User: An exposed tryptophan sits on a helix of my target, a hemoglobin-like protein from Pseudomonadota, and a nanobody is modelled against it.
The target sequence is MTDADTETPNPERTPYAIVGGEAVVRKLVDTFYDQMDEDPDFFGIRKLHPPSLATSREKLYMFLTGWLGGPPLYTAEFGHPRLRARHLPFAIGEAERDQWMTCMTQAMEVVGIPPEMRTQLEASFANTADWMRNKDG
The starting nanobody is EVQLVESGGGLVQAGESLRLSCAASGSSLSFNFMGWYRQPPGKQREGVAAILWFGPEDYAESVKGRFAISKANAKNTVYLQMNSLRPEDTAVYYCKVGPGYTSYWGQGTQVTVSS

The predicted pose of the binder on its target:
Amino acid sequence: MTDADTETPNPERTPYAIVGGEAVVRKLVDTFYDQMDEDPDFFGIRKLHPPSLATSREKLYMFLTGWLGGPPLYTAEFGHPRLRARHLPFAIGEAERDQWMTCMTQAMEVVGIPPEMRTQLEASFANTADWMRNKDG
Amino acid sequence: EVQLVESGGGLVQAGESLRLSCAASGSSLSFNFMGWYRQPPGKQREGVAAILWFGPEDYAESVKGRFAISKANAKNTVYLQMNSLRPEDTAVYYCKVGPGYTSYWGQGTQVTVSS
Repeated sequence: MTDADTETPNPERTPYAIVGGEAVVRKLVDTFYDQMDEDPDFFGIRKLHPPSLATSREKLYMFLTGWLGGPPLYTAEFGHPRLRARHLPFAIGEAERDQWMTCMTQAMEVVGIPPEMRTQLEASFANTADWMRNKDG
Repeated sequence: EVQLVESGGGLVQAGESLRLSCAASGSSLSFNFMGWYRQPPGKQREGVAAILWFGPEDYAESVKGRFAISKANAKNTVYLQMNSLRPEDTAVYYCKVGPGYTSYWGQGTQVTVSS
């Protein structure tokens, strides 16, 4: 079946546009990883990353941009993402997932993402993590 | 409150196709997750296909290339196109939609694939 009722998302109505586009998504990713690098509360997820976070920052920025309804940077560069990457909440243990979610929630607050949008983003991250735990048994 | 009604299940022979529908009513159209799960006889419920907000569609390995998830926002409906069905696809299929941790599940629709 072709996508007979698929509408192209209105760029102005996407979460990407609402939060402030490229600049805000970049700041979010950088804040997230700065917190992970600096705060010992996030050591559980920091230790899963190489000494330099440069590649992780770029990959997460590209993934989140598309995931929020912006340009599909990750899929254009790398194809379909493997949602089991260690730096995403989907493929790590419960303790590390909780640290990831806390780290991301704090970063969203620091960059000033509006509370209603933060709630939606948190729910989306949580639903995606639940999906990844259950899709293959 | 959101109510979800699955339809389109039934009995088919291996190799045939079915299209499942999940119509949502009573709530806003903006869901950040739409997915299909299934529970095979005597087994735990497992994820089948999902639309991860604006991210790419994702599938369980066992159905990749055979199943396709889609949505029709104007009809507030999510679909699962199931092609090349196999007996191991026999299960009760459930849709799930979220805005959040309070996810909504349908009542399930039976799909039975005979050899």
What does the interface look like?

Expert: That tryptophan is the target's Trp131. The binder's Phe33, Ala50, Leu52 and Asp58 surround it, while CDR2 also reaches target Trp67 and Pro15. Numbering runs sequentially along each chain, with no antibody scheme. All structures and binding effects here are computed predictions, not measurements.

User: In CDR2, Trp53 lies against target Pro15, Gln120, Leu121 and Ser124, and Phe54 against Pro9, Thr14, Pro15 and Trp67 through Gly69. Gly98 in CDR3 grazes target Asn127. What happens to predicted binding with W53P/F54G/G98A?

Expert: It likely goes up, making this candidate the current lead. Pro53 rests on target Trp67, Gly54 keeps the backbone hydrogen bond to it, and Ala98 meets Asn127. The binder's Phe31 now reaches Pro15 and its Gly100 bonds to Asn127. Removing bulk may let CDR1 settle in, though no mutation is isolated.

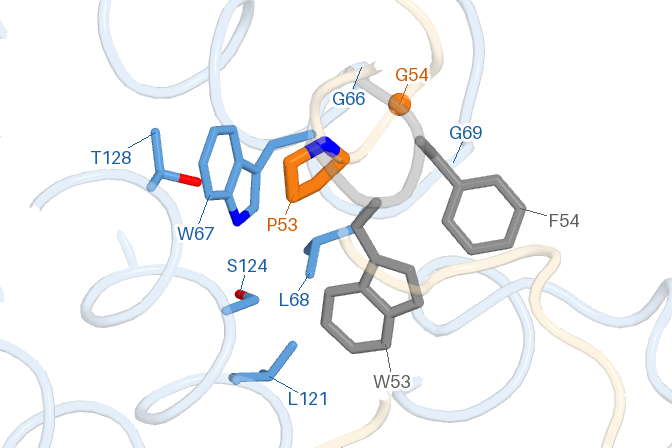
W53P and F54G near target Trp67, Leu68 and Ser124, with old side chains gray, new ones orange and target residues blue. In every panel, a dashed line is a polar contact in that particular model; a bond that most other predictions lack is treated as absent in the text.

User: Tyr59 in CDR2 only brushes target Trp131 and Lys135. Does Y59D do anything to binding?

Expert: Yes, it is predicted to weaken it greatly. Asp59 makes the same faint contacts, but the pose shifts. Those contacts don't explain the loss; perhaps the tyrosine supports the loop.

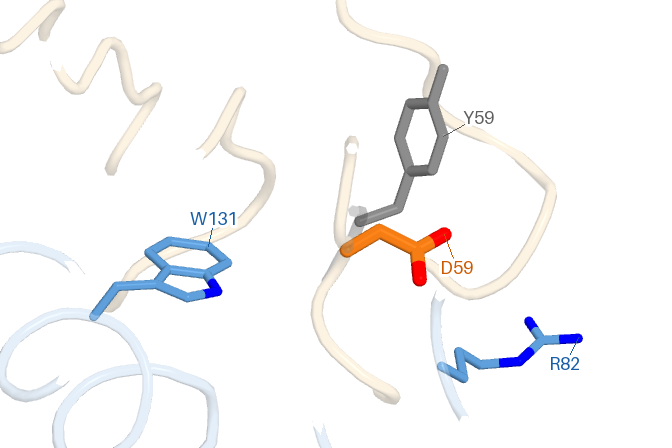
Y59D with target Arg82 and Trp131.

User: Ser28 in CDR1 has no steady partner, and Pro53 touches target Trp67. Asp58 hydrogen-bonds to target Trp131 and forms a salt bridge with Lys135. What would you expect from S28R/P53E/D58A?

Expert: Probably much weaker binding, and no reliable pose emerges. Alanine cannot make Asp58's polar bonds, and glutamate puts a charge beside an aromatic ring, but the blame can't be apportioned.

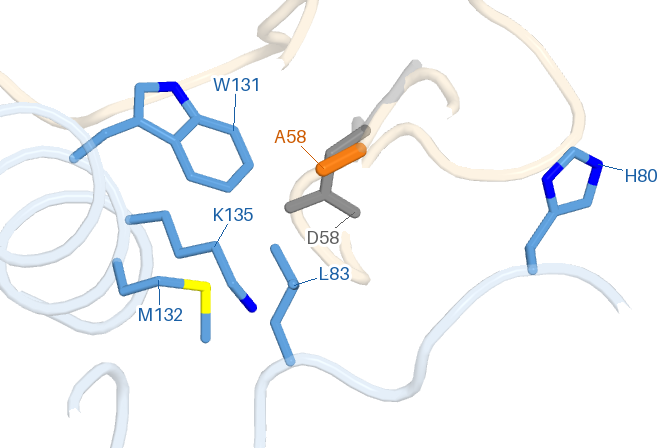
D58A with target His80, Trp131 and Lys135.

User: In CDR2, Leu52 contacts target Leu83, and Glu57's backbone bonds to His80. Ala98 sits against target Asn127. How would L52R/E57Q/A98G fare against the current lead?

Expert: Likely far worse, with no trustworthy placement on the target. Arginine may be ill suited to a hydrophobic spot, and glycine gives up Ala98's methyl group.

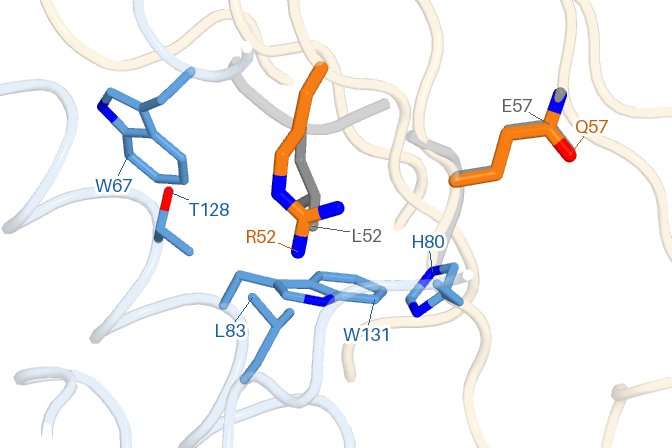
L52R and E57Q laid onto the earlier design's pose, near target His80, Leu83 and Trp131.

User: Ser30 in CDR1 skims target Glu12, Ala50 in CDR2 touches Trp131, and Tyr101 in CDR3 covers Thr119, Glu122 and Ala123. With S30H/A50F/Y101A, is binding tightened or loosened?

Expert: Greatly loosened, by the look of the prediction. His30 only grazes target Arg13 and Pro15, and Phe50 reaches Thr128 as well as Trp131. Ala101 loses steady contact, and the binder's Gly100 no longer bonds to Asn127. CDR3 may need that ring, though Phe50 could also crowd the interface.

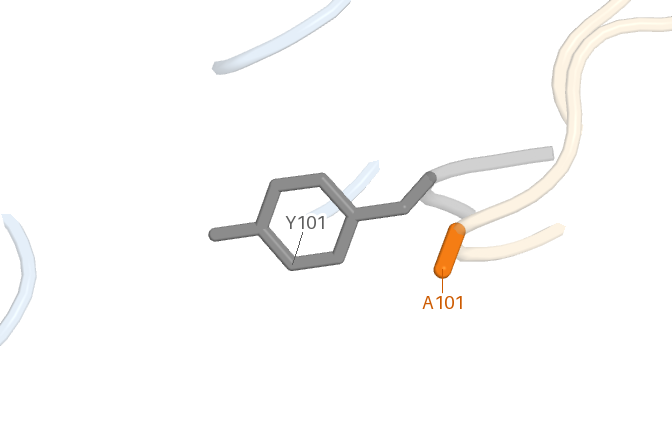
Y101A, with the old binder laid onto the new pose and no target residue close enough to draw.

User: Take Tyr101 alone, on that same stretch of target helix. Might Y101F be expected to bind more poorly?

Expert: No; predicted binding is similar, and the current lead stays. Phe101 covers the same target residues, suggesting that the hydroxyl adds little.

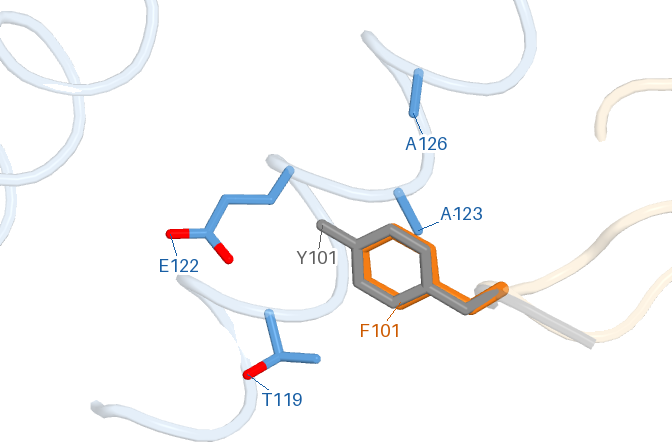
Y101F beside target Thr119, Glu122 and Ala123.

User: Ser28 is unengaged, Phe31 in CDR1 nestles among target Pro15, Leu121 and Ser124, and Ala98 meets Asn127. What happens with S28F/F31G/A98F?

Expert: Predicted binding drops sharply. Phe28 finds no partner, and Gly31 merely skims target Trp67. Phe98 spreads over Ala123, Ser124 and Asn127, but the binder's Gly100 loses its hydrogen bond and Tyr101 slips off Glu122 and Ala123. Plausibly one hydrophobic patch is vacated while CDR3 is pushed aside.

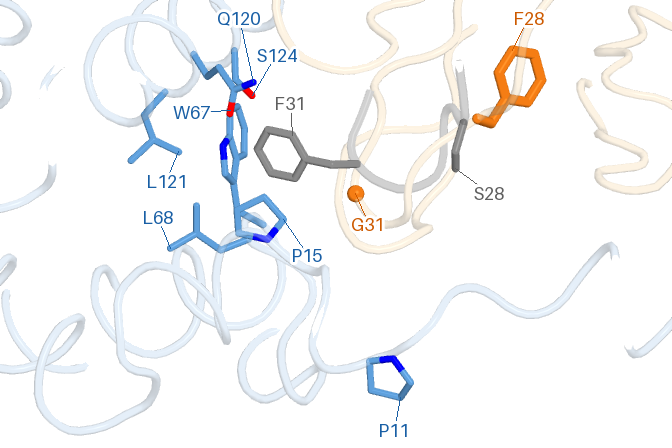
F31G and S28F, with target Pro15, Trp67, Leu121 and Ser124.

User: Asp58 bonds to both Trp131 and Lys135 on the target. Does D58E make any difference?

Expert: Yes, it is expected to weaken binding. Glu58 keeps the salt bridge and still touches Trp131, but its hydrogen bond moves to target His80. Charge alone seems insufficient: aspartate's shorter reach probably lets it bond to both original partners.

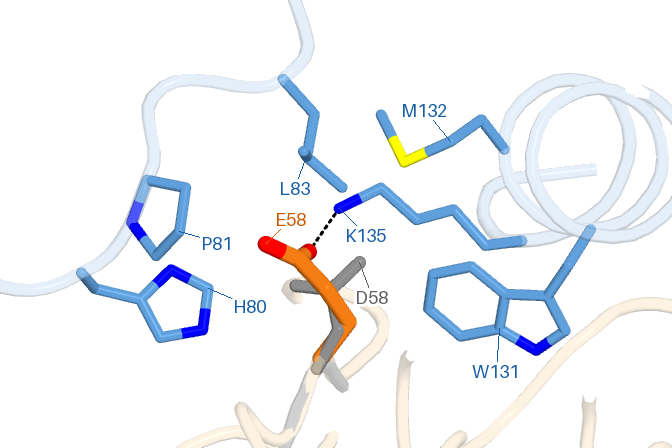
D58E among target His80, Leu83, Trp131 and Lys135.

User: Ser30 is just within reach of target Glu12, Pro53 leans on Trp67, and Tyr101 lies along Thr119, Glu122 and Ala123. What should S30P/P53A/Y101F do?

Expert: Probably weaken binding severely; the model finds no convincing pose. Y101F alone looks neutral, so suspicion falls on moving proline's backbone constraint out of CDR2 and into CDR1.

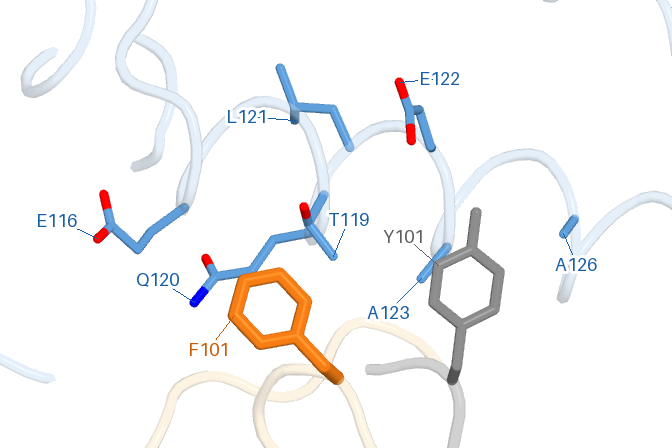
Y101F laid onto the earlier design's pose, near target Thr119, Glu122 and Ala123.

User: Ser28 and Ser30 hardly engage the target, while Gly100 in CDR3 bonds to its Asn127 through the backbone. How would S28T/S30T/G100H compare?

Expert: Likely worse than the current lead. Neither threonine makes steady contact, and His100 keeps the backbone bond. The contacts leave this decline unexplained.

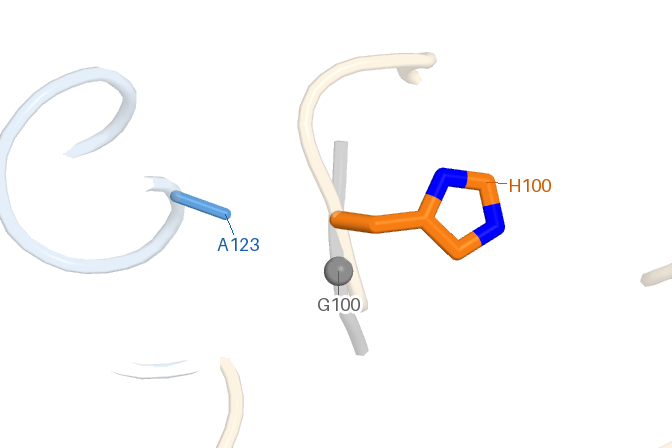
G100H near target Ala123.

User: Phe31 touches target Pro15, Leu121 and Ser124. Phe33, also in CDR1, touches Asn127 and Trp131, and Glu57's backbone bonds to His80. Does F31L/F33I/E57L tighten or loosen binding?

Expert: It tightens it, going by the prediction, and this candidate becomes the current lead. Leu31 fits among target Pro15, Trp67, Leu68, Gln120 and Leu121, and the binder's Ser30 joins it at Pro15. Ile33 keeps its predecessor's partners, while Leu57 keeps the backbone bond and also presses against His80. Branched aliphatic side chains may fit these surfaces better, but the credit is shared.

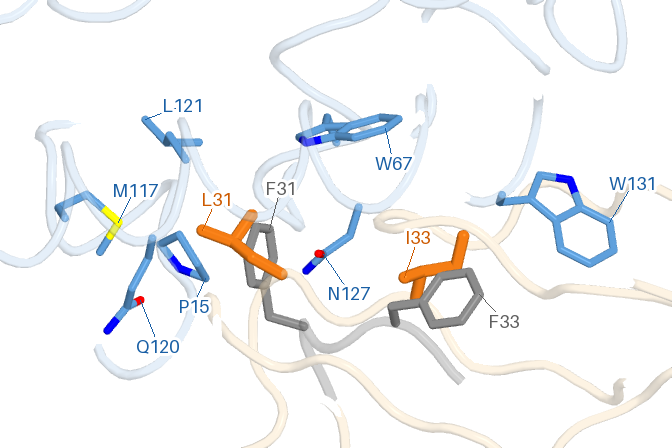
F31L and F33I with target Pro15, Trp67, Leu121, Asn127 and Trp131.

User: Leu31 and Ile33 now hold those contacts, and Ala98 both touches target Asn127 and bonds to it through the backbone. Might L31F/I33F/A98G bind more poorly?

Expert: Yes, far poorer binding is expected, with no dependable pose. An earlier lead accommodates both phenylalanines, which casts suspicion on Gly98 or the combination. A98G appears in another candidate without a clear pose, but never alone.

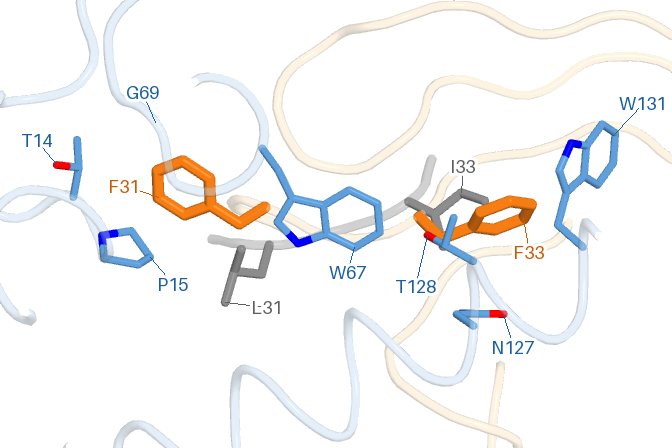
L31F and I33F with target Pro15, Trp67, Asn127 and Trp131.

User: Pro53 rests on target Trp67, Tyr101 on Thr119, Glu122 and Ala123, and Ser103 in CDR3 has no lasting contact. What happens with P53A/Y101F/S103T?

Expert: Binding likely goes down. Ala53 and Phe101 keep the same partners and Thr103 finds none, so contacts offer no explanation. Losing proline's rigidity is one possibility.

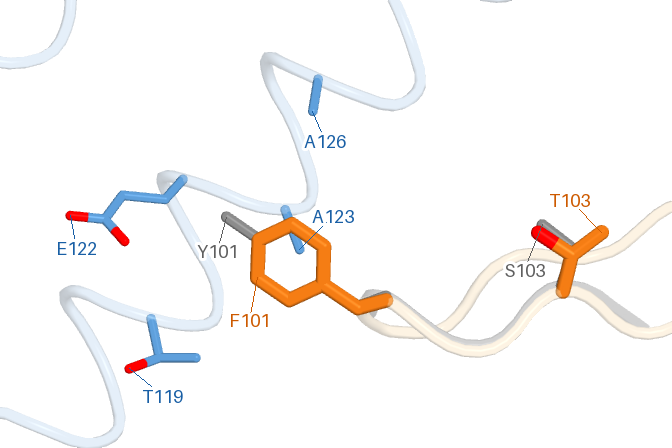
Y101F and S103T with target Thr119, Glu122 and Ala123.

User: Leu52 touches target Leu83, Asp58 bonds to Trp131 and Lys135, and Tyr59 brushes that pair. Does L52I/D58N/Y59I affect binding?

Expert: Yes, it is predicted to weaken it drastically, leaving the pose uncertain. Neutral asparagine cannot form the salt bridge, a likely contributor, although replacing Tyr59 is also costly in Y59D.

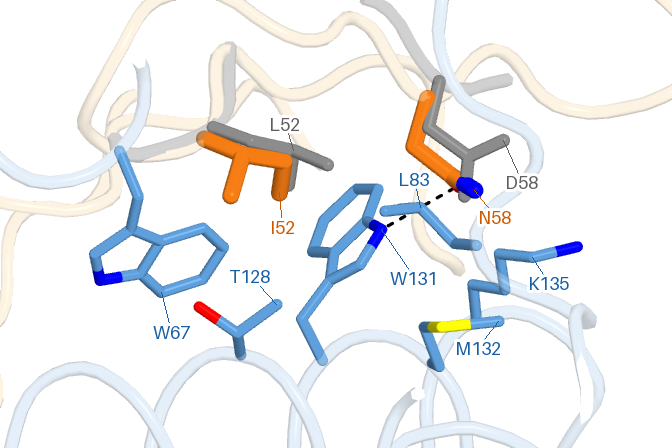
D58N and L52I with target Leu83, Trp131 and Lys135.

User: Pro56 in CDR2 sits against target Pro81. What would you expect P56L to do?

Expert: Probably strengthen binding, so this candidate takes over as the current lead. Leu56 keeps Pro81 and also reaches target Trp67, while the binder's Leu52 shifts from Leu83 to Thr128. The longer hydrophobic side chain seems to bridge a gap, outweighing the loss of Ala98's backbone bond to target Asn127.

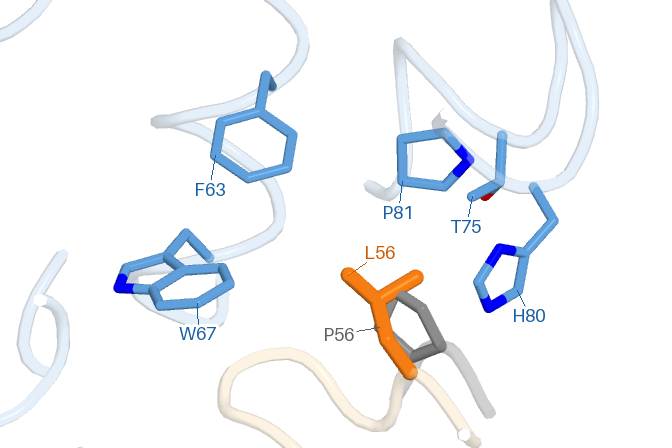
P56L with target Phe63, Trp67, His80 and Pro81.

User: Leu56 spans target Trp67 and Pro81, Asp58 bonds to Trp131 and Lys135, and Tyr101 covers Thr119, Glu122 and Ala123. How would L56R/D58E/Y101W fare?

Expert: Likely far worse than the current lead. Arg56 bonds to the backbone of target Pro81 and touches Leu83, but leaves Trp67. Glu58 touches Trp131 without either polar bond, and Trp101 trades Thr119 for Ala126. The binder's Leu57 also loses its bond to His80. Disruption of CDR2 is the likely cause, consistent with D58E alone.

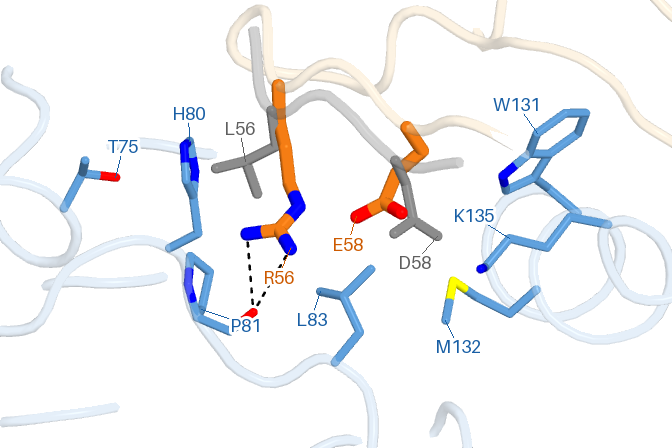
D58E and L56R with target His80, Pro81, Leu83, Trp131 and Lys135.

User: Which design comes out best overall?

Expert: The one carrying F31L/F33I/W53P/F54G/P56L/E57L/G98A. It is predicted to bind far better than the start, with a confidently modelled interface.
Its sequence is EVQLVESGGGLVQAGESLRLSCAASGSSLSLNIMGWYRQPPGKQREGVAAILPGGLLDYAESVKGRFAISKANAKNTVYLQMNSLRPEDTAVYYCKVAPGYTSYWGQGTQVTVSS

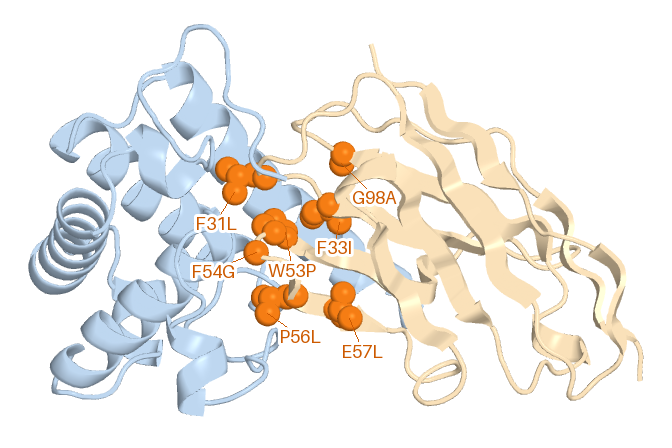
The final complex, with the target pale blue, the binder pale orange and side chains that differ from the start as orange spheres.

User: What does this target want from a binder?

Expert: The predictions favor aspartate at binder position 58, bonding to target Trp131 and Lys135, with Tyr37, Ala50 and Leu52 around the tryptophan and Tyr59 retained. The binder's Lys96 pairs with target Asp130, and its framework backbone bonds to Asn134 and Asp136.

Around target Trp67, they favor moderately sized hydrophobic residues: leucine at binder positions 31 and 56, with compact Pro53 and Gly54 between them. The binder's Leu57 bonds to target His80 through its backbone, Ile33, Ala98 and Gly100 meet target Asn127, and position 101 suits tyrosine or phenylalanine.

They disfavor lengthening or neutralizing Asp58, adding charge at binder positions 52, 53, 56 or 59, stripping the side chain from 31 or 101, and putting glycine or a bulky ring at 98. Only the cautions about D58E and Y59D rest on single mutations; the rest are inferred from combinations.